# Designing a minibinder for ATP synthase subunit delta

The target is ATP synthase subunit delta.

Target sequence: MKHSRAALRYAKAVLSLSLDLNTADKVNEDMKSISTTIAGSKELEIMLSSPVIKTKVKKSALLAVFKNLNNTTIGLIDQLIENKRLPLLANIAKQYGIIYNYHIGTQVAKVTTAIPLTEALEKKVLAKVKEMIGKTVDLEKIVDPSIIGGFILRVGDKQFDASISGKIKNLRREFEANHYVKKI

Starting binder: SEESEEELIDQLQLIMYFVLPDLTEEEYKRIIEIVLKNEDYLEEIEDLEEEQKEDLEEVGGDRKKMIEVNEAFFRKLGELFKEILEKNQ

A model of the two together, with the target as the first chain:
């Protein structure tokens, strides 16, 4: 019980740091490898828990087993060694995977529209937004009649606005660059 | 400028749902193709967008009147898009 709470606290701290460093995906790959490998090896579990094996030897063994770990993952190992918490490593890796999957599986999309959405139009917009983003979204709807061009879509820190003429001008530039060359 | 051709088409289709919600995906793409090739249609779209901006400024923050301006803007765009499809069969 108490070890599960500690493992979750470490996992949350690592996820927060890895998001700030844009390494969350690579760290997730590391954590999957660590969790799976330790679960399949009683010898690794015993080694990590041993009071007689020096921490330098434990770290060397981990780095020999797990090649090309991200620096954030190595930093976690170092912190667990310093805090005498290395036996938590497998649980931390498991918890990281769970909260990472929750993080990437939930996206909030704000749709600001110049007129109220009907239920039918809302369904079309949501379906198209899901197709564009490629994952599950929660849609937050706002009516702001002062916007130009009809709608604003915001997903995370990206914003797609609705200048029709501006989008067509941009598309013309892309078409001329790509389609002329390909047709010849 | 970093948006792909596919991303730009998707964004235009989202806008066009407000203009003419009952067109097929192929019809939306055809309107886009025609406007890509015709500066006069692009200029008409720009003029409608400027008219919307001016009308919103004149209305001065009355929410109901601003919605009416936007509905007129979408209606006028819809008339233009229908004309584009009819004239460019």
């Amino acid at each position: 019980m108490k070890h599960s709470r500690a493992a979750l606290r470490y996992a949350k701290a690592v996820l927060s740091l890895s998001l700030d460093l844009n390494t969350a995906d690579k760290v997730n790959e590391d954590m999957k490898s660590i969790s799976t490998t330790i679960a399949g090896s009683k010898e690794l579990e015993i080694m990590l828990s041993s009071p007689v094996i020096k921490t330098k030897v434990k770290k060397s063994a981990l780095l020999a087993v797990f090649k090309n770990l991200n620096n954030t993952t190595i930093g976690l190992i170092d912190q667990l060694i310093e805090n005498k918490r290395l036996p938590l490593l497998a649980n931390i890796a498991k918890q990281y995977g769970i909260i990472y999957n929750y993080h990437i599986g939930t996206q909030v999309a704000k749709v600001t529209t110049a007129i109220p959405l009907t239920e039918a139009l809302e369904k079309k917009v949501l379906a198209k937004v899901k197709e564009m983003i490629g994952k599950t979204v929660d849609l937050e709807k706002i009516v702001d009649p002062s916007i130009i061009g009809g709608f604003i879509l915001r997903v995370g820190d990206k914003q797609f606005d609705a200048s029709i003429s501006g989008k067509i001008k941009n598309l013309r530039r892309e078409f001329e660059a790509n389609h002329y060359v390909k047709k010849i | 400028s970093e948006e792909s051709e596919e991303e730009l088409i998707d964004q235009l289709q989202l806008i066009m749902y407000f203009v003419l919600p009952d067109l097929t995906e192929e019809e939306y793409k055809r309107i886009i193709e025609i406007v890509l090739k015709n500066e006069d249609y692009l200029e008409e779209i720009e003029d409608l967008e400027e008219e919307q901006k001016e009308d919103l400024e004149e209305v001065g923050g009355d929410r109901k009147k601003m919605i009416e301006v936007n509905e007129a803007f979408f209606r006028k765009l819809g008339e233009l898009f229908k004309e584009i499809l009819e004239k460019n069969q």

All structures and outcomes described here are computed predictions, and none has been measured in an experiment.

## D10E/N70S

The starting design is the first reference. Its Asp10, in helix 1, touches target Met132 and forms a salt bridge with Lys128. Its Asn70, in helix 4, hydrogen-bonds to the target backbone at Ala114 and Pro145.

D10E/N70S is predicted to be tolerated, with no clear gain, so the reference stays. Glu10 keeps the same neighbours without the salt bridge, and the shorter Ser70 loses the hydrogen bonds. New contacts elsewhere may compensate.

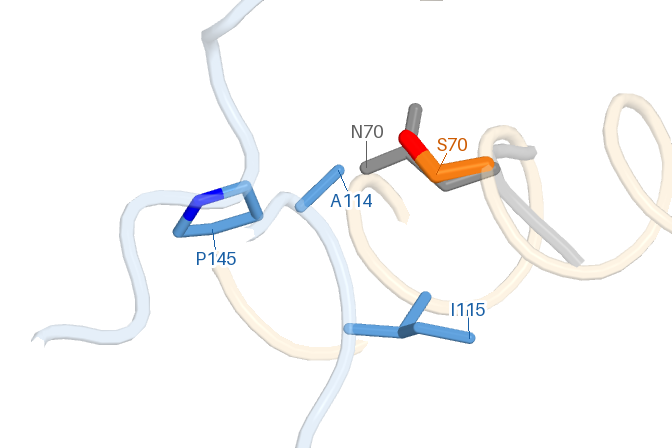
N70S is shown with the old side chain in gray, the new one in orange, and target Ala114, Ile115 and Pro145 in blue. These views use one predicted model apiece and draw its polar contacts as dashes; only those that persist from model to model count as bonds in the text.

## L36Y/E46K

Binder Leu36, in helix 2, lies against target Leu171 and Arg172. Binder Glu46, in helix 3, touches target Ser165 and pairs with Lys169.

This candidate is predicted to leave binding about the same and is not kept. Tyr36 trades target Leu171 for Phe175, while Lys46 puts a positive charge beside Lys169. Aromatic contact might offset the repulsion, or both changes may matter little.

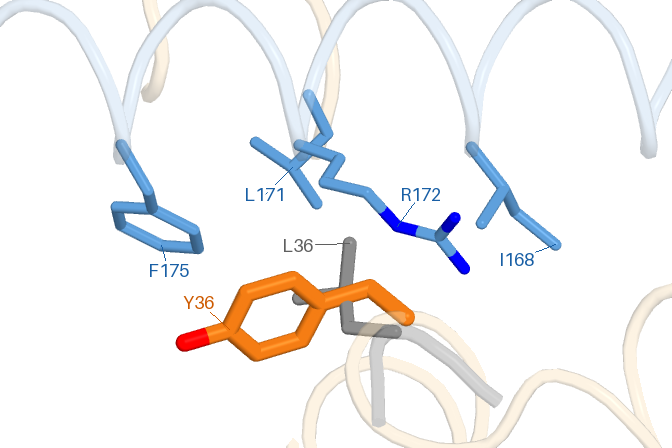
L36Y appears with target Leu171, Arg172 and Phe175.

## Q11V

In binder helix 1, Gln11 touches target Phe160 and hydrogen-bonds to Lys167.

The change is predicted to strengthen binding, and the candidate becomes the reference. Val11 gives up the hydrogen bond but stays against Phe160, suggesting that a compact nonpolar group suits this aromatic surface. New salt bridges, from binder Glu7 and Glu25 to target Lys158 and Lys128 respectively, may also help.

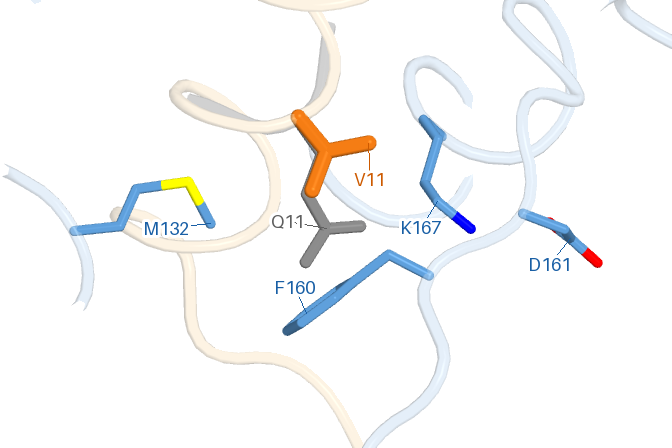
Q11V is drawn with target Met132, Phe160 and Lys167.

## L14A/E33D

Binder Leu14, in helix 1, sits among target Val125, Lys128, Val129 and Phe151. Binder Glu33, in helix 2, only grazes target Ile184.

The pair is predicted to weaken binding greatly and is dropped. Ala14 no longer reaches the valines, and Asp33 has no lasting target contact. An underfilled hydrophobic pocket is the likely cause, although neither change is tested alone.

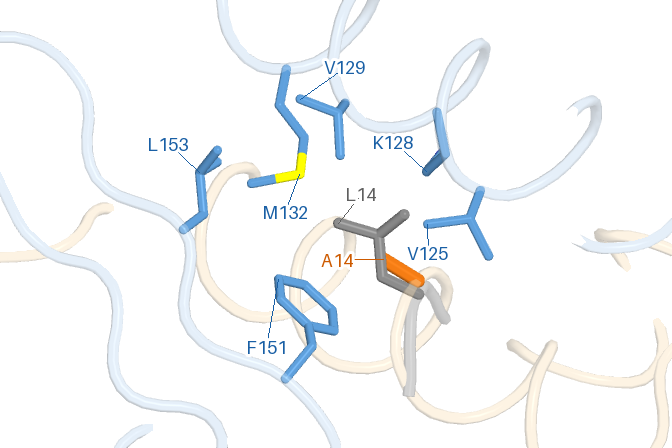
L14A is shown among target Val125, Lys128, Val129 and Phe151.

## D10E/L14M

Both changes lie in binder helix 1, where Asp10 pairs with target Lys128 and Leu14 occupies the pocket beside target Phe151.

Together they are predicted to improve binding, and both are carried forward. Met14 touches target Lys128, Val129 and Phe151, while Glu10 loses the salt bridge and approaches the like-charged target Glu131. Flexible methionine may fit the pocket more comfortably, but the contacts do not clearly explain the gain.

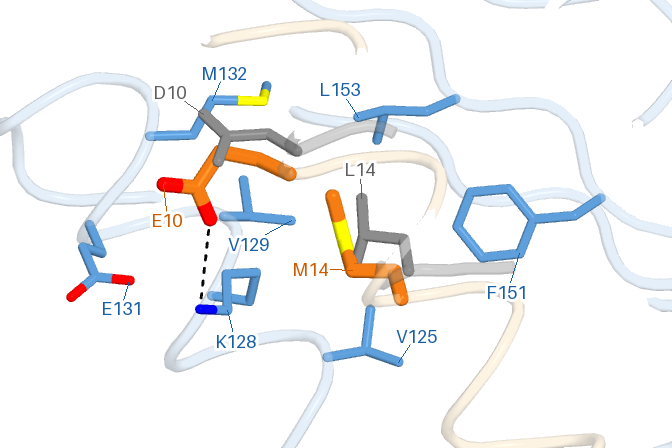
L14M and D10E appear with target Lys128, Val129, Glu131, Met132 and Phe151.

## S4A/I67L

Binder Ser4, early in helix 1, has no persistent partner on the target. Binder Ile67, in helix 4, touches target Pro145.

This combination is predicted to be advantageous and becomes the reference. Ala4 meets target Glu174, and Leu67 adds target Ile115. Binder Ser1 and Glu2 also gain backbone hydrogen bonds with target Asn178. Alanine may steady the start of the helix and leucine may improve packing, but their contributions cannot be separated.

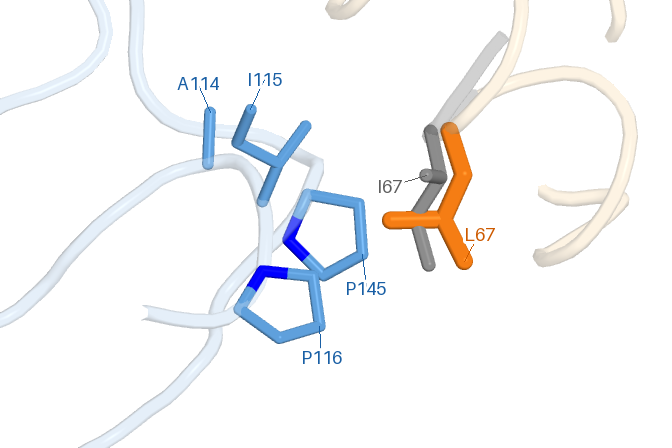
I67L is drawn with target Ile115, Pro116 and Pro145.

## F18I/F73Y

Binder Phe18, in helix 1, rests against target Thr113, Ile115, Leu117 and Phe151. Binder Phe73, in helix 4, touches target Gly149 and Ile164.

The candidate is predicted to impair binding severely, so the reference stands. Ile18 touches target Val125 and Phe151 but loses the other ring contacts, and Tyr73 only brushes Gly149. Poorer nonpolar packing at either site could be responsible.

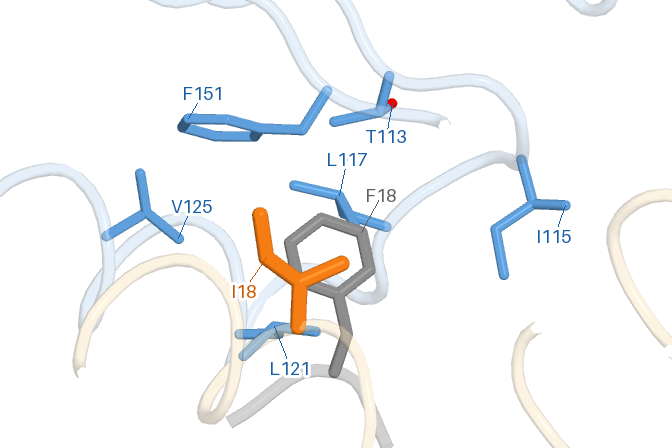
F18I is shown with target Thr113, Ile115, Leu117, Val125 and Phe151.

## F18Q

Here binder Phe18 alone changes, in the largely hydrophobic patch around target Ile115, Leu117 and Phe151.

Glutamine is predicted to be highly damaging and is not adopted. It hydrogen-bonds to the target backbone at Pro116 and Thr118, and the binder shifts on the target. Both replacements at this position suggest that the patch favors a broad aromatic ring.

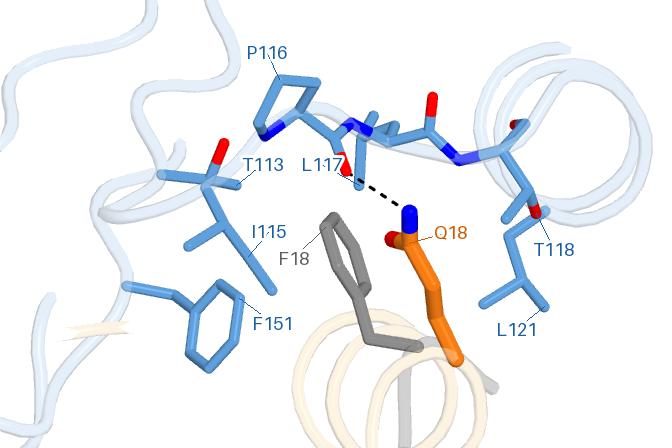
F18Q appears with target Pro116, Leu117, Thr118 and Leu121.

## E5L/E10D

In binder helix 1, Glu5 touches target Leu171 and Phe175 and hydrogen-bonds to Asn178 and His179. Binder Glu10 lies against target Lys128 and Met132.

These changes are predicted to weaken binding and are set aside. Leu5 keeps the nonpolar contacts but cannot make the side-chain hydrogen bonds, while Asp10 restores the Lys128 salt bridge. The lost bonds may outweigh the recovered bridge, though neither effect is isolated.

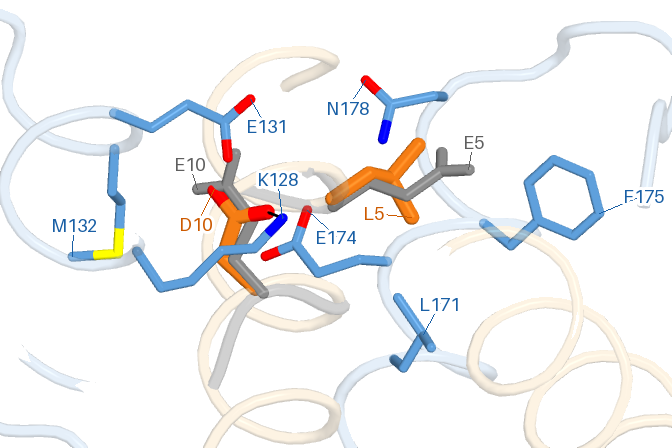
E5L and E10D are drawn with target Lys128, Met132, Leu171, Phe175 and Asn178.

## Q13D

Binder Gln13, in helix 1, hydrogen-bonds to target Lys128.

Q13D is predicted to impair binding sharply, leaving the reference in place. Asp13 forms a salt bridge with that lysine, yet the binder's N-terminus loses backbone hydrogen bonds with target Asn178. Aspartate's low helix propensity may contribute, as may crowding of negative charge near binder Glu10.

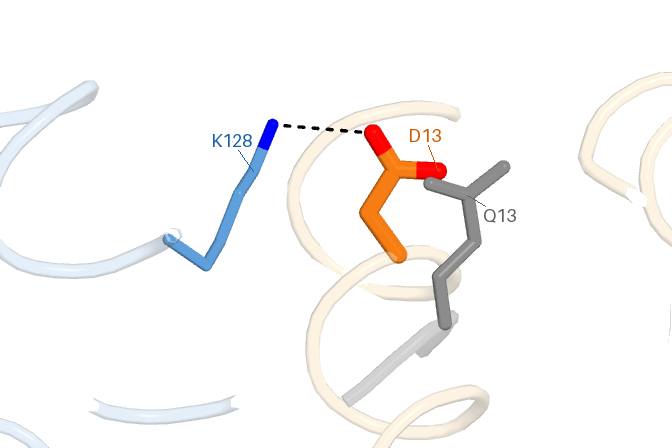
Q13D is shown beside target Lys128.

## Y17A

Further along binder helix 1, Tyr17 lies against target Lys124 and Lys128.

Alanine here is predicted to weaken binding greatly and is discarded. Ala17 makes only a glancing contact with target Leu121. Lysine has a long hydrocarbon stem beneath its charge, and the tyrosine ring probably covers these stems as a methyl group cannot.

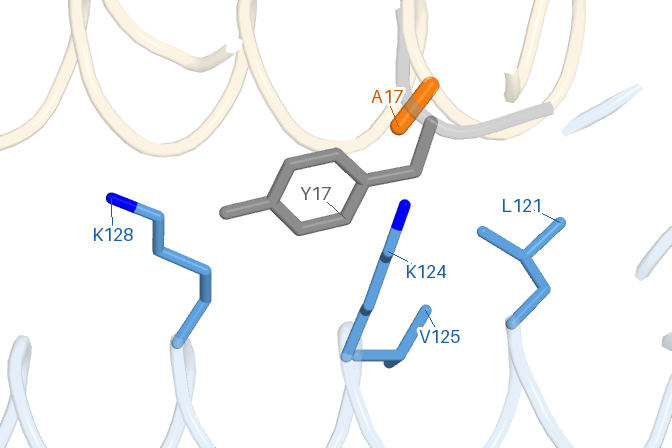
Y17A appears with target Leu121, Lys124 and Lys128.

## I9A

Binder Ile9, in helix 1, touches target Leu171.

The change is predicted to be very damaging, and the reference keeps isoleucine. Ala9 makes no sustained target contact, and the binder's N-terminus loses bonds with target Asn178. Binder Ala4 now meets Leu171, but apparently cannot replace the missing hydrophobic bulk.

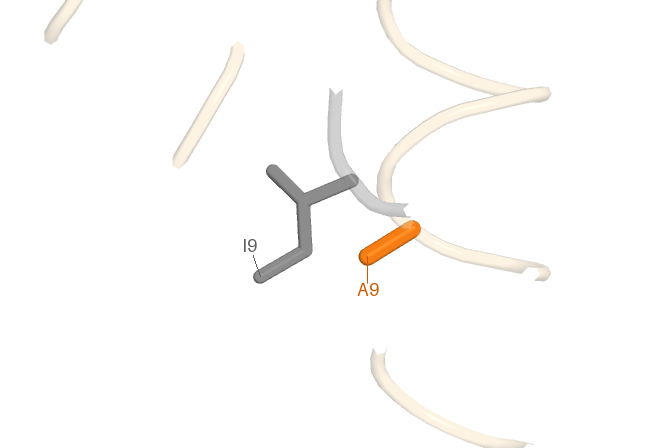
I9A is shown with the old binder superimposed on the new pose and no target residue near enough to draw.

## M14W/F74E

Binder Met14, in helix 1, now contacts target Lys128, Val129, Phe151 and Leu153. Binder Phe74, in helix 4, covers target Ala114, Ile115 and Gly150.

This pair is predicted to impair binding severely and is not retained. Trp14 adds target Met132 and Phe160, while Glu74 keeps only Ile115. Tryptophan may crowd the pocket despite its wider reach, glutamate may be costly on a nonpolar surface, or both.

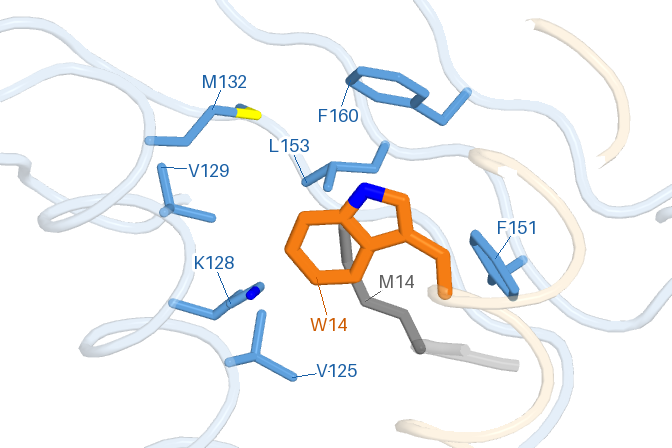
M14W is drawn among target Val129, Met132, Phe151, Leu153 and Phe160.

## L8Y

In binder helix 1, Leu8 meets target Phe160, Asn170 and Leu171.

Tyrosine is predicted to weaken binding by a wide margin, so leucine stays. Tyr8 gains target Lys167 and Glu174 but loses Phe160. The longer, polar-tipped ring probably fits this space less well than leucine.

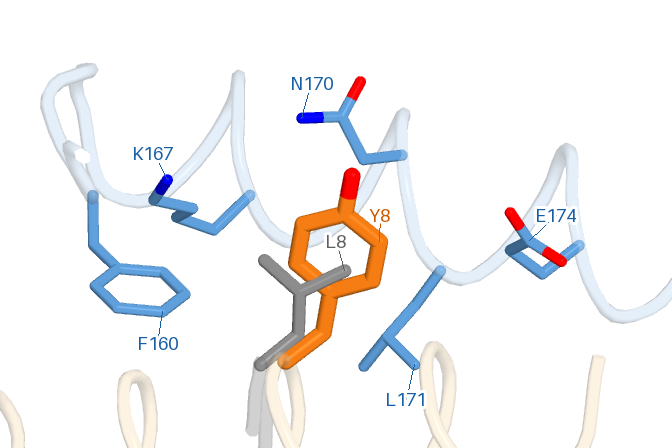
L8Y appears with target Phe160, Lys167, Asn170, Leu171 and Glu174.

## I9A/I15T

On binder helix 1, Ile9 touches target Leu171, and Ile15 sits against target Phe151, Ile164 and Lys167.

The combination is predicted to be highly damaging and is dropped. Ala9 again loses contact, and the smaller, more polar Thr15 retains only Ile164. Lost hydrophobic packing is a plausible cause, but I9A alone already carries a large predicted penalty, so the cost of I15T is unknown.

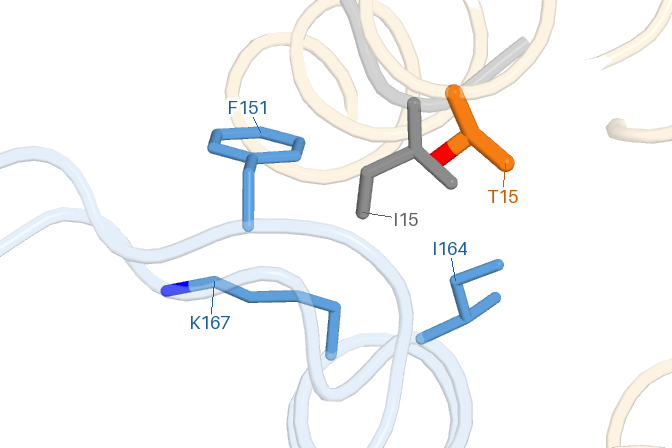
I15T is shown with target Phe151, Ile164 and Lys167.

## E5G

Binder Glu5, in helix 1, combines contact with target Leu171 and Phe175 with hydrogen bonds to Asn178 and His179.

E5G is predicted to impair binding greatly and is not kept. Gly5 merely skims Leu171. Whereas leucine preserves the packing, glycine removes both kinds of interaction and may also loosen the helix.

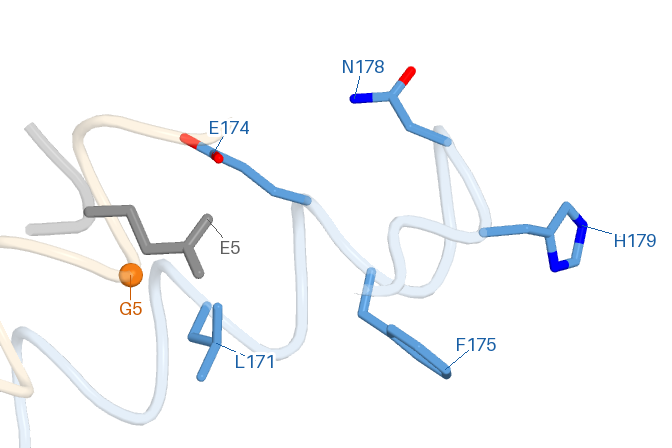
E5G is drawn with target Leu171, Phe175, Asn178 and His179.

## The final design and what the target favors

The best design carries S4A/D10E/Q11V/L14M/I67L and is predicted to bind far better than the start.

Final binder: SEEAEEELIEVLQMIMYFVLPDLTEEEYKRIIEIVLKNEDYLEEIEDLEEEQKEDLEEVGGDRKKMLEVNEAFFRKLGELFKEILEKNQ

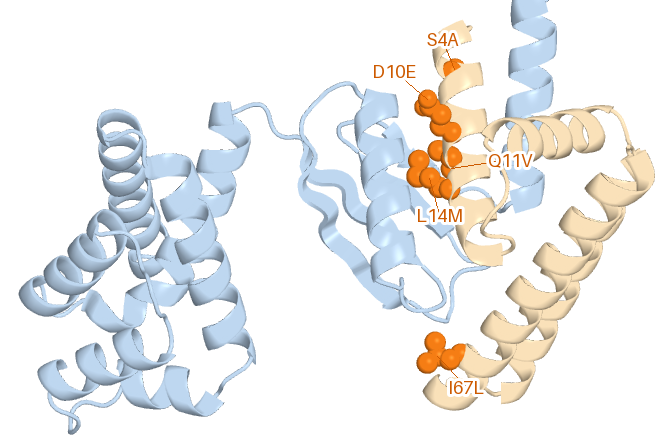
The final complex shows the target in pale blue, the binder in pale orange, and side chains that differ from the start as orange spheres.

The predictions favor a closely fitted hydrophobic face on binder helix 1. It places Leu8 and Ile9 against target Leu171, compact Val11 against target Phe160, and flexible Met14, branched Ile15 and aromatic Phe18 around target Phe151. At its edges, they favor binder Tyr17 across the target lysines, neutral Gln13 beside target Lys128, and Glu5 bonded to target Asn178 and His179.

Binder Ala4, Glu10, Met14 and Leu67 are supported only as members of pairs, as is keeping Phe73 and Phe74 on the target's nonpolar loops. Binder helices 2 and 3 cover the target from Ile164 to Arg172, but their preferences are little explored.

The predictions argue against trimming the large hydrophobic side chains to alanine, replacing the ring at binder position 18, or introducing tyrosine at 8, aspartate at 13 or glycine at 5. In these candidates, a new salt bridge or hydrogen bond is no guarantee of stronger predicted binding.